# Mutations in a nanobody directed at a NIPSNAP family protein

A surface that places charged side chains beside small nonpolar residues and exposed backbone poses a mixed chemical problem: a binder must pair the charges, satisfy the hydrogen bonds and fit closely against groups that offer little to grip. The site studied here, on a NIPSNAP family protein from an Alphaproteobacteria bacterium, combined these features across a helix and its neighbouring strands and loops. All structures and binding effects were predicted by computation, and none was measured experimentally.

Target sequence: MLYELRTYNAAPGKIDALNARFRDHTCDLFAKHGIGVAGFWINRADPNQLIYICTFQDAAQMESAWATFRDDPDWQKAKGESERDGPLVSSIESVVMDPTDYSTMA

Starting nanobody: DVQLQESGGGLVQAGGSLRLSCAASGSDQPFFLRGWWRQAPGKEREFVARISSSGSTKLADSVKGRFTISIDSAENTLALQMNRLKPEDTAVYYCFALGITVYWGQGTQVTVSS

Predicted structure:
């Protein structure tokens, strides 16, 4: 199983809208495209950062899952509607990770 | 591994009701979301309904007011109550669970005759 740590830096004043999009739309679409989730967190030191971990079977499935997610008209609609007053996200950082043998999520 | 099994599908006349159930076996992993998608012949899968671990629900506009999603806490089973069924509700209904991995059931056929 492959893990991806994603850090979203919300655009100024947009963290609540970003969380609402995840809660109301993005997680539904993760299920549709076979993207598992380990959890979602707000950085205590920088509450403008939403941090979450996705899961995939392997690197090939990760590539195809993100590709089909990005091209999904349901996602494009949710993104467009939530961003009518500007983008919700300033930047995204990604770290793709393999679990250690002592990890309880392995 | 988790296995999801749907039940309760079948043939029903328009205006009738069905109750779908989805049993989860193989793991007690927590799920963020549990719900239903459907697929009619020749169409892409369509969102129907989901319920979160907090009990918050979302339904597609096409089924709002007719369908209700719930979890039976005593049996830990997901249910979809489908009332006032229409021919356009005809599809294979798939339950899903979103957690560390995404699980899908094999599907149950719902057919609504006019």
């Amino acid at each position: 199983m492959l893990y991806e740590l994603r850090t979203y830096n919300a655009a100024p004043g947009k963290i609540d809208a970003l969380n609402a999009r995840f809660r109301d739309h993005t997680c539904d679409l993760f299920a549709k495209h076979g993207i598992g989730v380990a959890g979602f967190w707000i950085n205590r030191a920088d509450p403008n950062q939403l941090i979450y971990i996705c899961t995939f079977q392997d690197a090939a499935q990760m590539e195809s899952a993100w590709a089909t997610f990005r091209d999904d008209p349901d996602w494009q609609k949710a993104k467009g509607e939530s961003e009518r007053d500007g983008p919700l996200v300033s930047s995204i950082e990604s770290v793709v990770m393999d679990p250690t043998d002592y990890s309880t999520m392995a | 591994d988790v296995q999801l099994q749907e039940s309760g599908g079948g043939l029903v006349q328009a205006g009738g009701s069905l109750r779908l159930s989805c049993a989860a076996s193989g793991s007690d992993q927590p799920f963020f979301l549990r719900g239903w998608w459907r697929q009619a012949p020749g169409k892409e899968r369509e969102f129907v309904a989901r319920i979160s671990s907090s009990g918050s629900t979302k339904l597609a506009d096409s089924v709002k007011g007719r369908f209700t999603i719930s979890i039976d806490s005593a049996e830990n089973t997901l249910a979809l109550q489908m009332n006032r069924l229409k021919p356009e509700d005809t599809a294979v209904y798939y339950c899903f669970a979103l957690g560390i991995t995404v699980y899908w059931g094999q599907g149950t056929q719902v057919t609504v005759s006019s």

Residues were numbered sequentially along each chain, without an antibody numbering scheme. Each mutation was made in the nanobody and judged against the working design, the best obtained up to that point.

## Lys58Tyr

In CDR2, Lys58 formed a salt bridge with target Asp28 and a hydrogen bond to the backbone of target Asp24. Replacing it with tyrosine was predicted to impair binding. The ring only grazed target Asp24, His25 and Asp28, suggesting that a neutral aromatic group could not stand in for the charged amine.

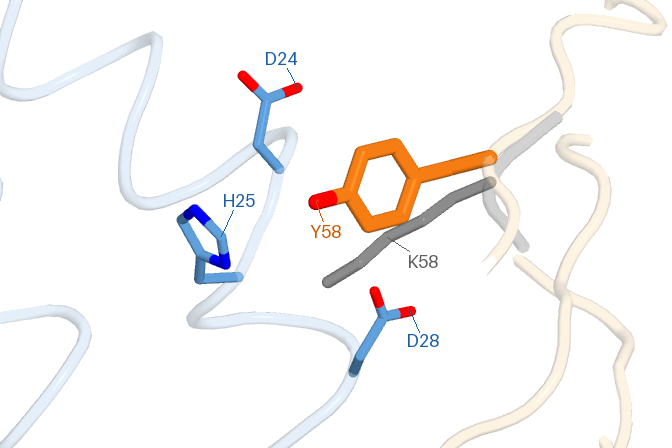
Lys58Tyr beside target Asp24, His25 and Asp28, with the old side chain in gray, the new one in orange and target residues in blue. The close-ups each come from a single predicted structure, whose polar contacts are dashed; the text follows the consensus of the predictions, so the two can differ.

## Arg50Tyr

Arg50, also in CDR2, paired with target Asp28 and donated a hydrogen bond to the backbone of target Arg23. With tyrosine here, predicted affinity decreased sharply. The nanobody could no longer be placed reliably, so its contacts were unknown, although loss of the charge pair was a plausible cause.

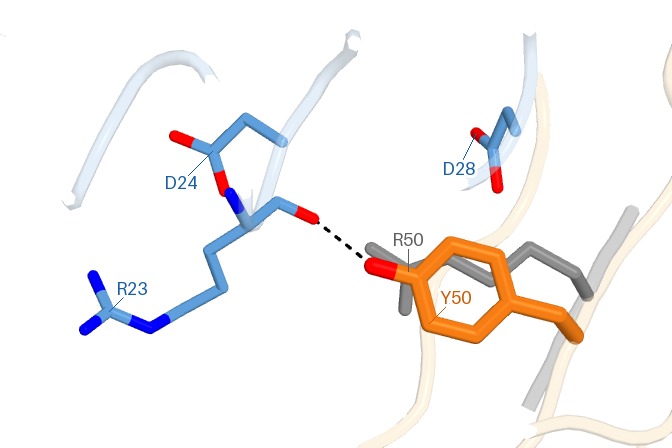
Arg50Tyr with target Arg23, Asp24 and Asp28.

## Arg50Lys

Lysine preserved the positive charge through which Arg50 engaged target Asp28. The design was less likely to bind, by the model. Lys50 retained the salt bridge and hydrogen-bonded to the backbones of target Arg23 and Asp24, but contacts shifted elsewhere. Despite some gains, binder Lys58 lost its salt bridge, and binder Leu98 and Thr101 lost packing against target Ala31 and Met1, respectively. The shorter side chain may have reached its partner at the expense of the wider fit.

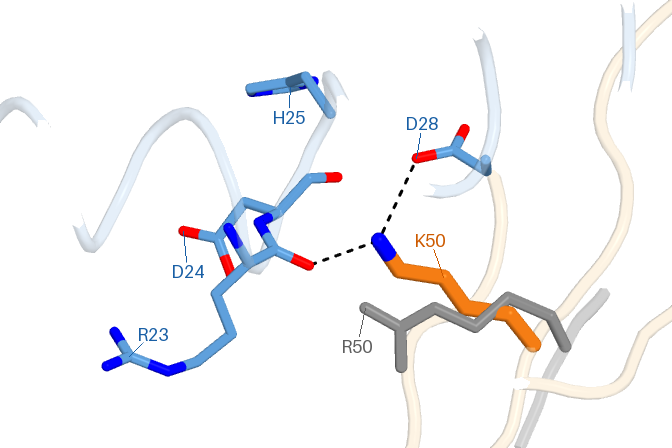
Arg50Lys with target Arg23, Asp24, His25 and Asp28.

## Pro30Ala

Pro30 in CDR1, which had no persistent contact with the target, was changed to alanine. Predicted affinity increased, and this became the working design. Ala30 likewise made no lasting contact. Elsewhere, binder Ile100 gained packing against target Thr55, while binder Arg50 lost its hydrogen bond to target Arg23. Removing proline's backbone constraint may have let the loop relax, but the contacts did not clearly explain the gain.

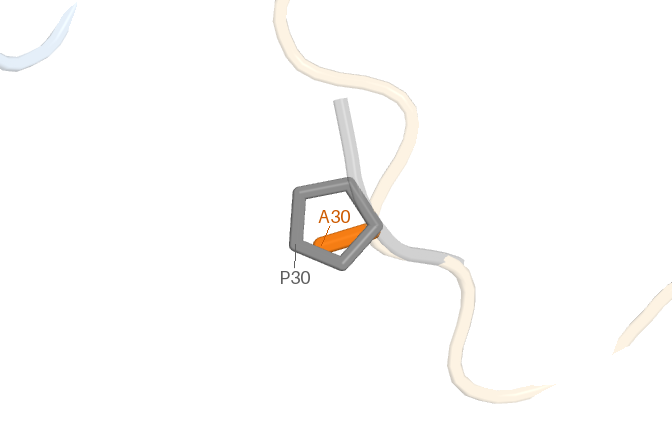
Pro30Ala, with no target residue near enough to be drawn.

## Val102Tyr

Val102 in CDR3 rested against target Ala31 and Gly34, where the helix gave way to a loop. Tyrosine was predicted to impair binding severely. No dependable binding geometry emerged, possibly because the ring was too large for so close an approach to the target backbone.

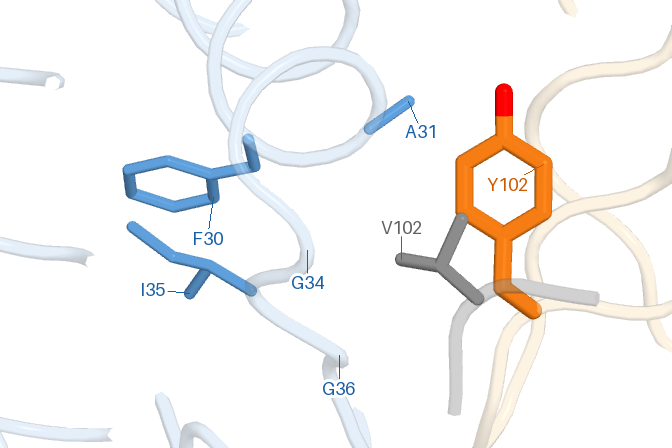
Val102Tyr with target Phe30, Ala31, Gly34, Ile35 and Gly36.

## Leu33Gly

Mutation to glycine removed the CDR1 side chain that lay against target Cys27 and Asp28. By the model, this design was less likely to bind. Gly33 made no stable contact, and binder Ile100 lost its packing against target Thr55. New interactions of binder Phe47, Arg50 and Lys58 with the helix apparently did not compensate for the missing leucine.

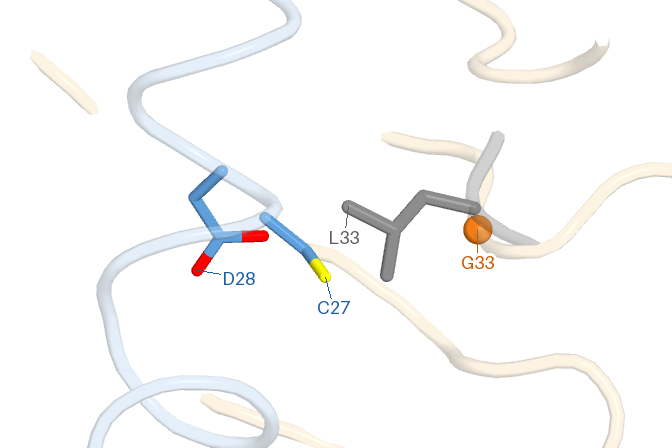
Leu33Gly with target Cys27 and Asp28.

## Leu33Thr

The same leucine, covering target Cys27 and Asp28, was next replaced by the shorter, partly polar threonine. Predicted affinity decreased. Thr33 merely brushed target Asp28, which suggested, as glycine had, that this position needed enough nonpolar reach to meet the helix.

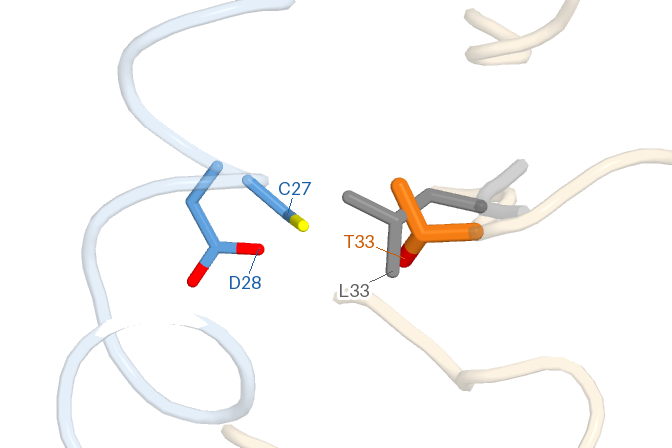
Leu33Thr with target Cys27 and Asp28.

## Ile100Val

Ile100 in CDR3 packed against target Ala38 and Thr55, and its backbone hydrogen-bonded to the latter. Shortening it by one carbon to valine made the nanobody far less likely to bind, by the model. Val100 kept that hydrogen bond and formed another with the backbone of target Val37, but lost both packing contacts. Backbone pairing therefore seemed a poor substitute for side-chain burial.

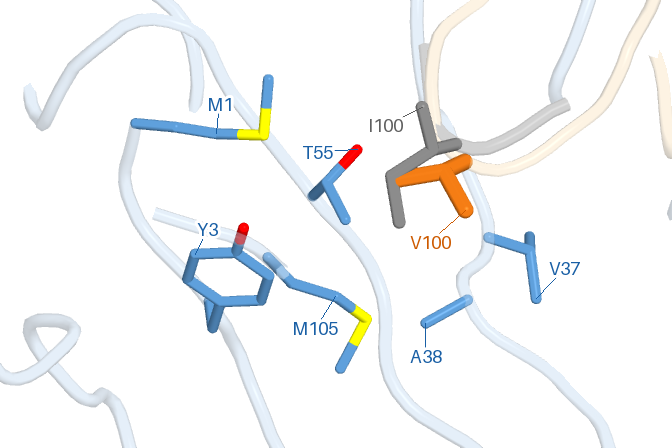
Ile100Val with target Met1, Tyr3, Val37, Ala38, Thr55 and Met105.

## Val102Trp

Tryptophan was introduced where Val102 met target Ala31 and Gly34. A large decrease in predicted affinity followed, and the complex could not be modelled with confidence. Together with the tyrosine result, this pointed to insufficient room for a bulky aromatic group.

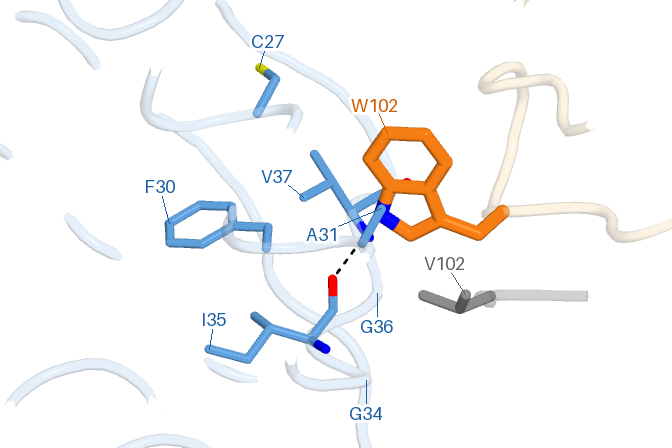
Val102Trp with nearby target residues, including Ala31, Gly34 and Ile35.

## Thr101Asn

Thr101 in CDR3 lay against target Met1. Its replacement by asparagine was predicted to impair binding. Asn101 scarcely reached the methionine, and binder Leu33 lost contact with target Asp28, although binder Arg50 and Leu98 gained contacts with target Arg23 and Gly36, respectively. The short polar amide probably offered methionine a poorer packing surface.

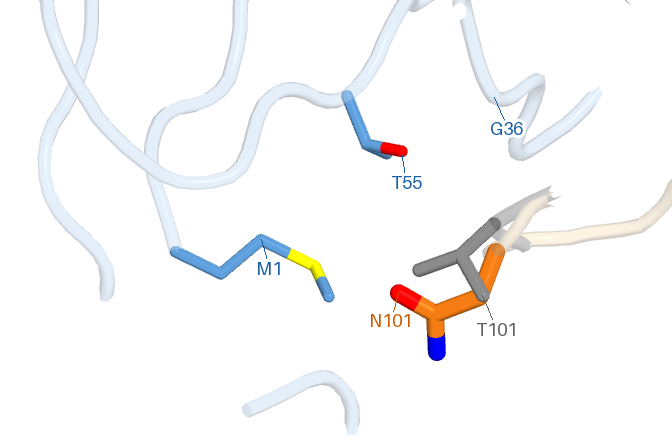
Thr101Asn with target Met1, Gly36 and Thr55.

## Thr101Arg

The threonine touching target Met1 was then changed to arginine. The design was more likely to bind, by the model, and Pro30Ala/Thr101Arg became the working design. Arg101 still packed against the methionine, and no new salt bridge appeared. Its long aliphatic stem may have suited this contact better than threonine or asparagine did, but the unchanged contacts left the cause uncertain.

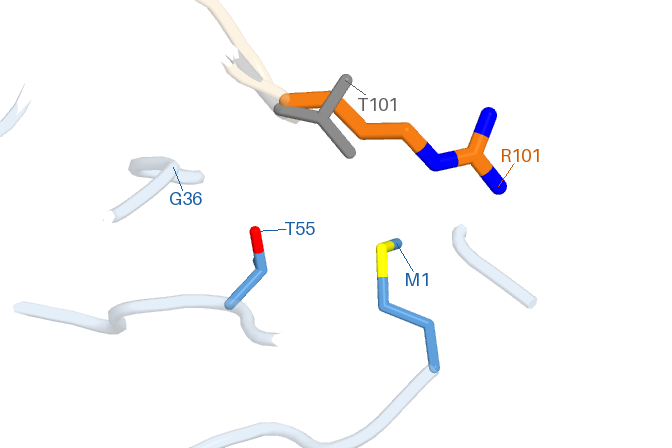
Thr101Arg with target Met1, Gly36 and Thr55.

## Leu98Val

Leu98 in CDR3 sat against target Cys27 and Ala31, one helical turn apart. Valine was predicted to impair binding greatly, and the nanobody's position became uncertain. Being shorter and branched nearer the backbone, valine may have been unable to span both residues.

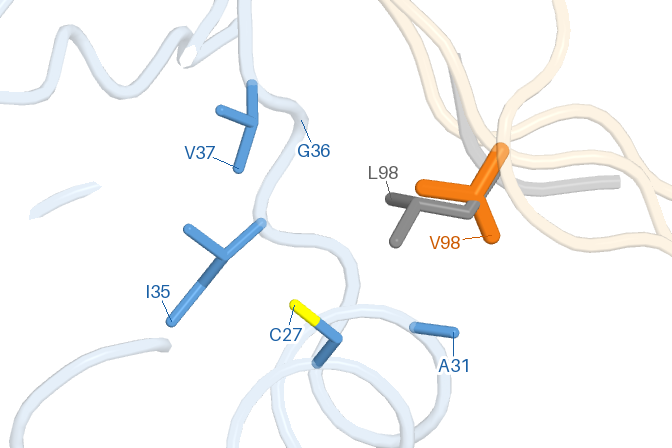
Leu98Val with target Cys27, Ala31, Ile35, Gly36 and Val37.

## Phe32Val

Phe32 in CDR1, whose ring then contacted target Val37, Ala38 and Phe40, was replaced by valine. This was predicted to improve binding, and the working design became Pro30Ala/Phe32Val/Thr101Arg. Val32 touched target Cys27 instead, while target Val37 gained packing from binder Leu98 and a backbone hydrogen bond with binder Ile100. The smaller residue may have allowed CDR3 to settle against the strand.

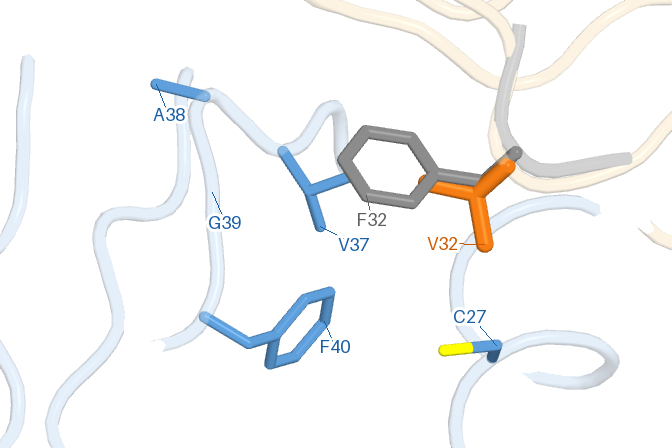
Phe32Val with target Cys27, Val37, Ala38, Gly39 and Phe40.

## Leu33Asn

Asparagine, similar in size to leucine but polar, was placed where Leu33 covered target Cys27 and Asp28. Predicted affinity decreased. Asn33 hydrogen-bonded to target Asp28, and binder Val32, Phe47 and Arg50 gained packing, but the leucine's own packing was gone. As with glycine and threonine, lost nonpolar contact was the likely cost.

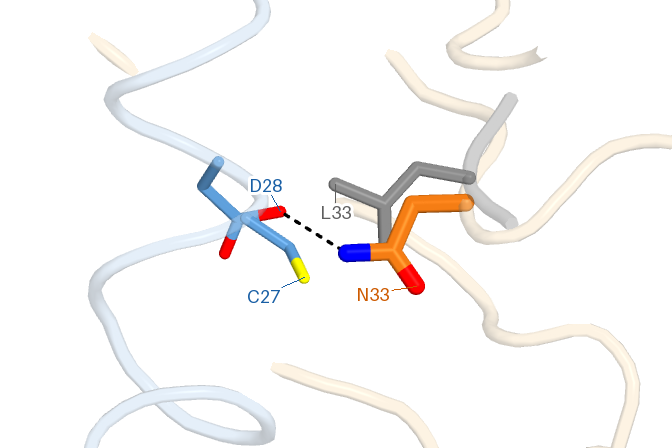
Leu33Asn with target Cys27 and Asp28.

## Arg50Lys in Pro30Ala/Phe32Val/Thr101Arg

Arg50, now contacting the target only through its salt bridge to Asp28, was again changed to lysine. By the model, the nanobody was much less likely to bind, and no reliable arrangement of the complex was found. The penalty in both backgrounds implied that arginine's length or guanidinium geometry mattered in addition to its charge.

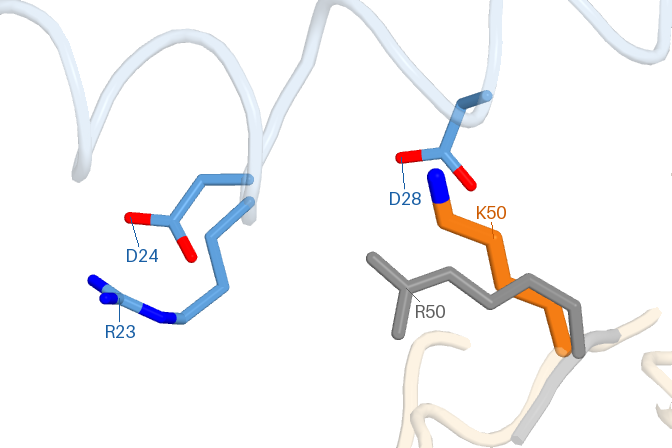
Arg50Lys superimposed on the earlier design's pose, with target Arg23, Asp24 and Asp28.

## Phe96Ile

Phe96, at the base of CDR3, covered target Ala31. With isoleucine in its place, predicted affinity decreased steeply. The new contacts could not be established, but a branched aliphatic group may have lacked the reach or breadth to cover the small alanine.

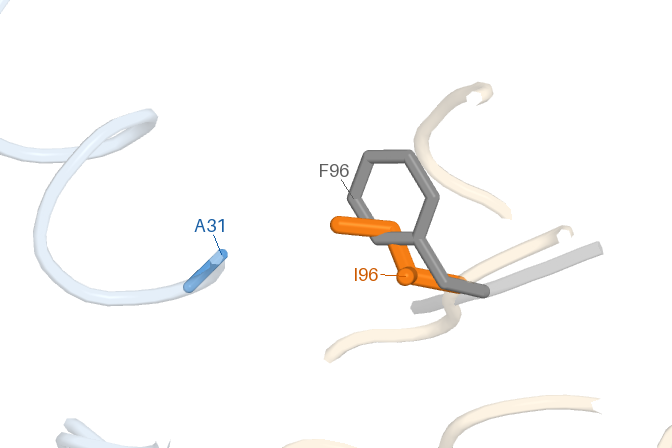
Phe96Ile with target Ala31.

## Leu98Val in Pro30Ala/Phe32Val/Thr101Arg

In this background, Leu98 touched target Val37 as well as Cys27 and Ala31. Valine was predicted to impair binding severely here too. Val98 retained only the contact with target Ala31, and binder Val32 shifted from target Cys27 to Val37. Leucine's length thus appeared necessary to bridge helix and strand.

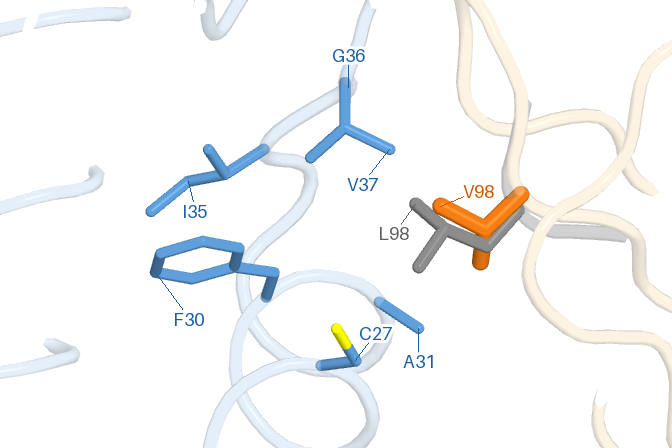
Leu98Val with nearby target residues, including Cys27, Ala31 and Val37.

## Phe96Leu

Leucine, which branches at the same carbon as phenylalanine, replaced the ring lying over target Ala31. The design was far less likely to bind, by the model, and its orientation on the target was unresolved. Since neither aliphatic replacement was tolerated, the size or flatness of the ring probably mattered beyond hydrophobicity alone.

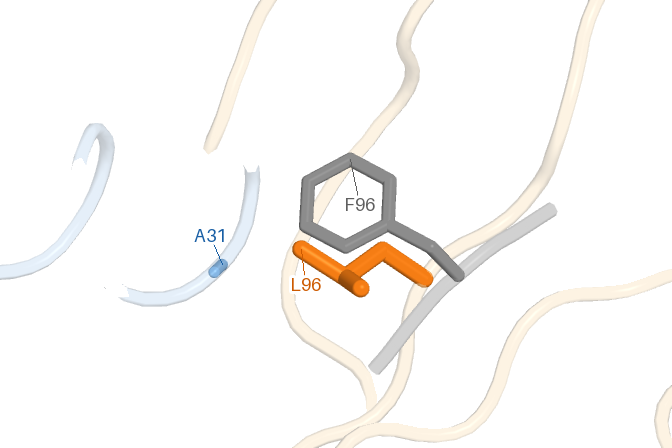
Phe96Leu with target Ala31.

## Pro30Ala/Phe32Val/Thr101Arg and the preferences of the site

The best design overall carried Pro30Ala/Phe32Val/Thr101Arg. By the model, it was far more likely to bind than the starting nanobody, and its interface was predicted with confidence.

Final nanobody: DVQLQESGGGLVQAGGSLRLSCAASGSDQAFVLRGWWRQAPGKEREFVARISSSGSTKLADSVKGRFTISIDSAENTLALQMNRLKPEDTAVYYCFALGIRVYWGQGTQVTVSS

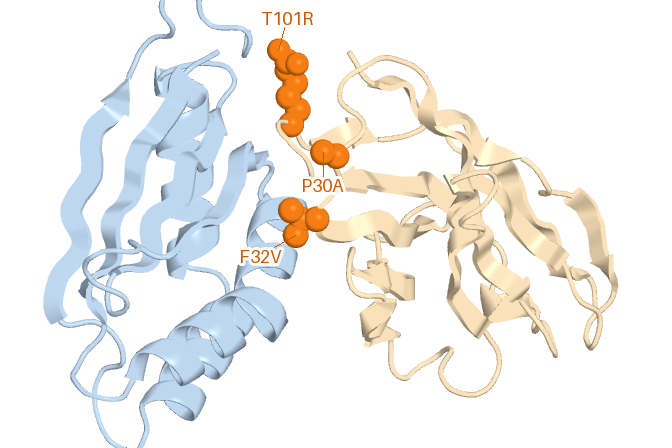
The final complex, with the target in pale blue, the nanobody in pale orange and the Pro30Ala/Phe32Val/Thr101Arg side chains as orange spheres.

The predictions favored a binder that met target Asp28 with positive charges, specifically Arg50 and Lys58, and covered the adjacent helix with well-fitted nonpolar groups. These were Leu33 and Leu98 around target Cys27, aromatic Phe96 over target Ala31, and compact Val102 beside target Gly34. Binder Gly99 and Ile100 paired with the backbone of target Val37, while the full isoleucine side chain packed against target Thr55 and Met105. Framework Trp37 contacted target Lys32, but neither it nor binder Gly99 was varied.

Around this core, the model preferred alanine to proline at binder position 30, valine to phenylalanine at 32, and arginine to threonine or asparagine at 101. It disfavored tyrosine at 50 or 58, lysine at 50, small or polar residues at 33, aliphatic replacements at 96, shortening at 98 or 100, and large rings at 102. Even chemically conservative mutations carried large predicted penalties in the core, suggesting that side-chain length and shape had to be preserved along with charge and hydrophobicity.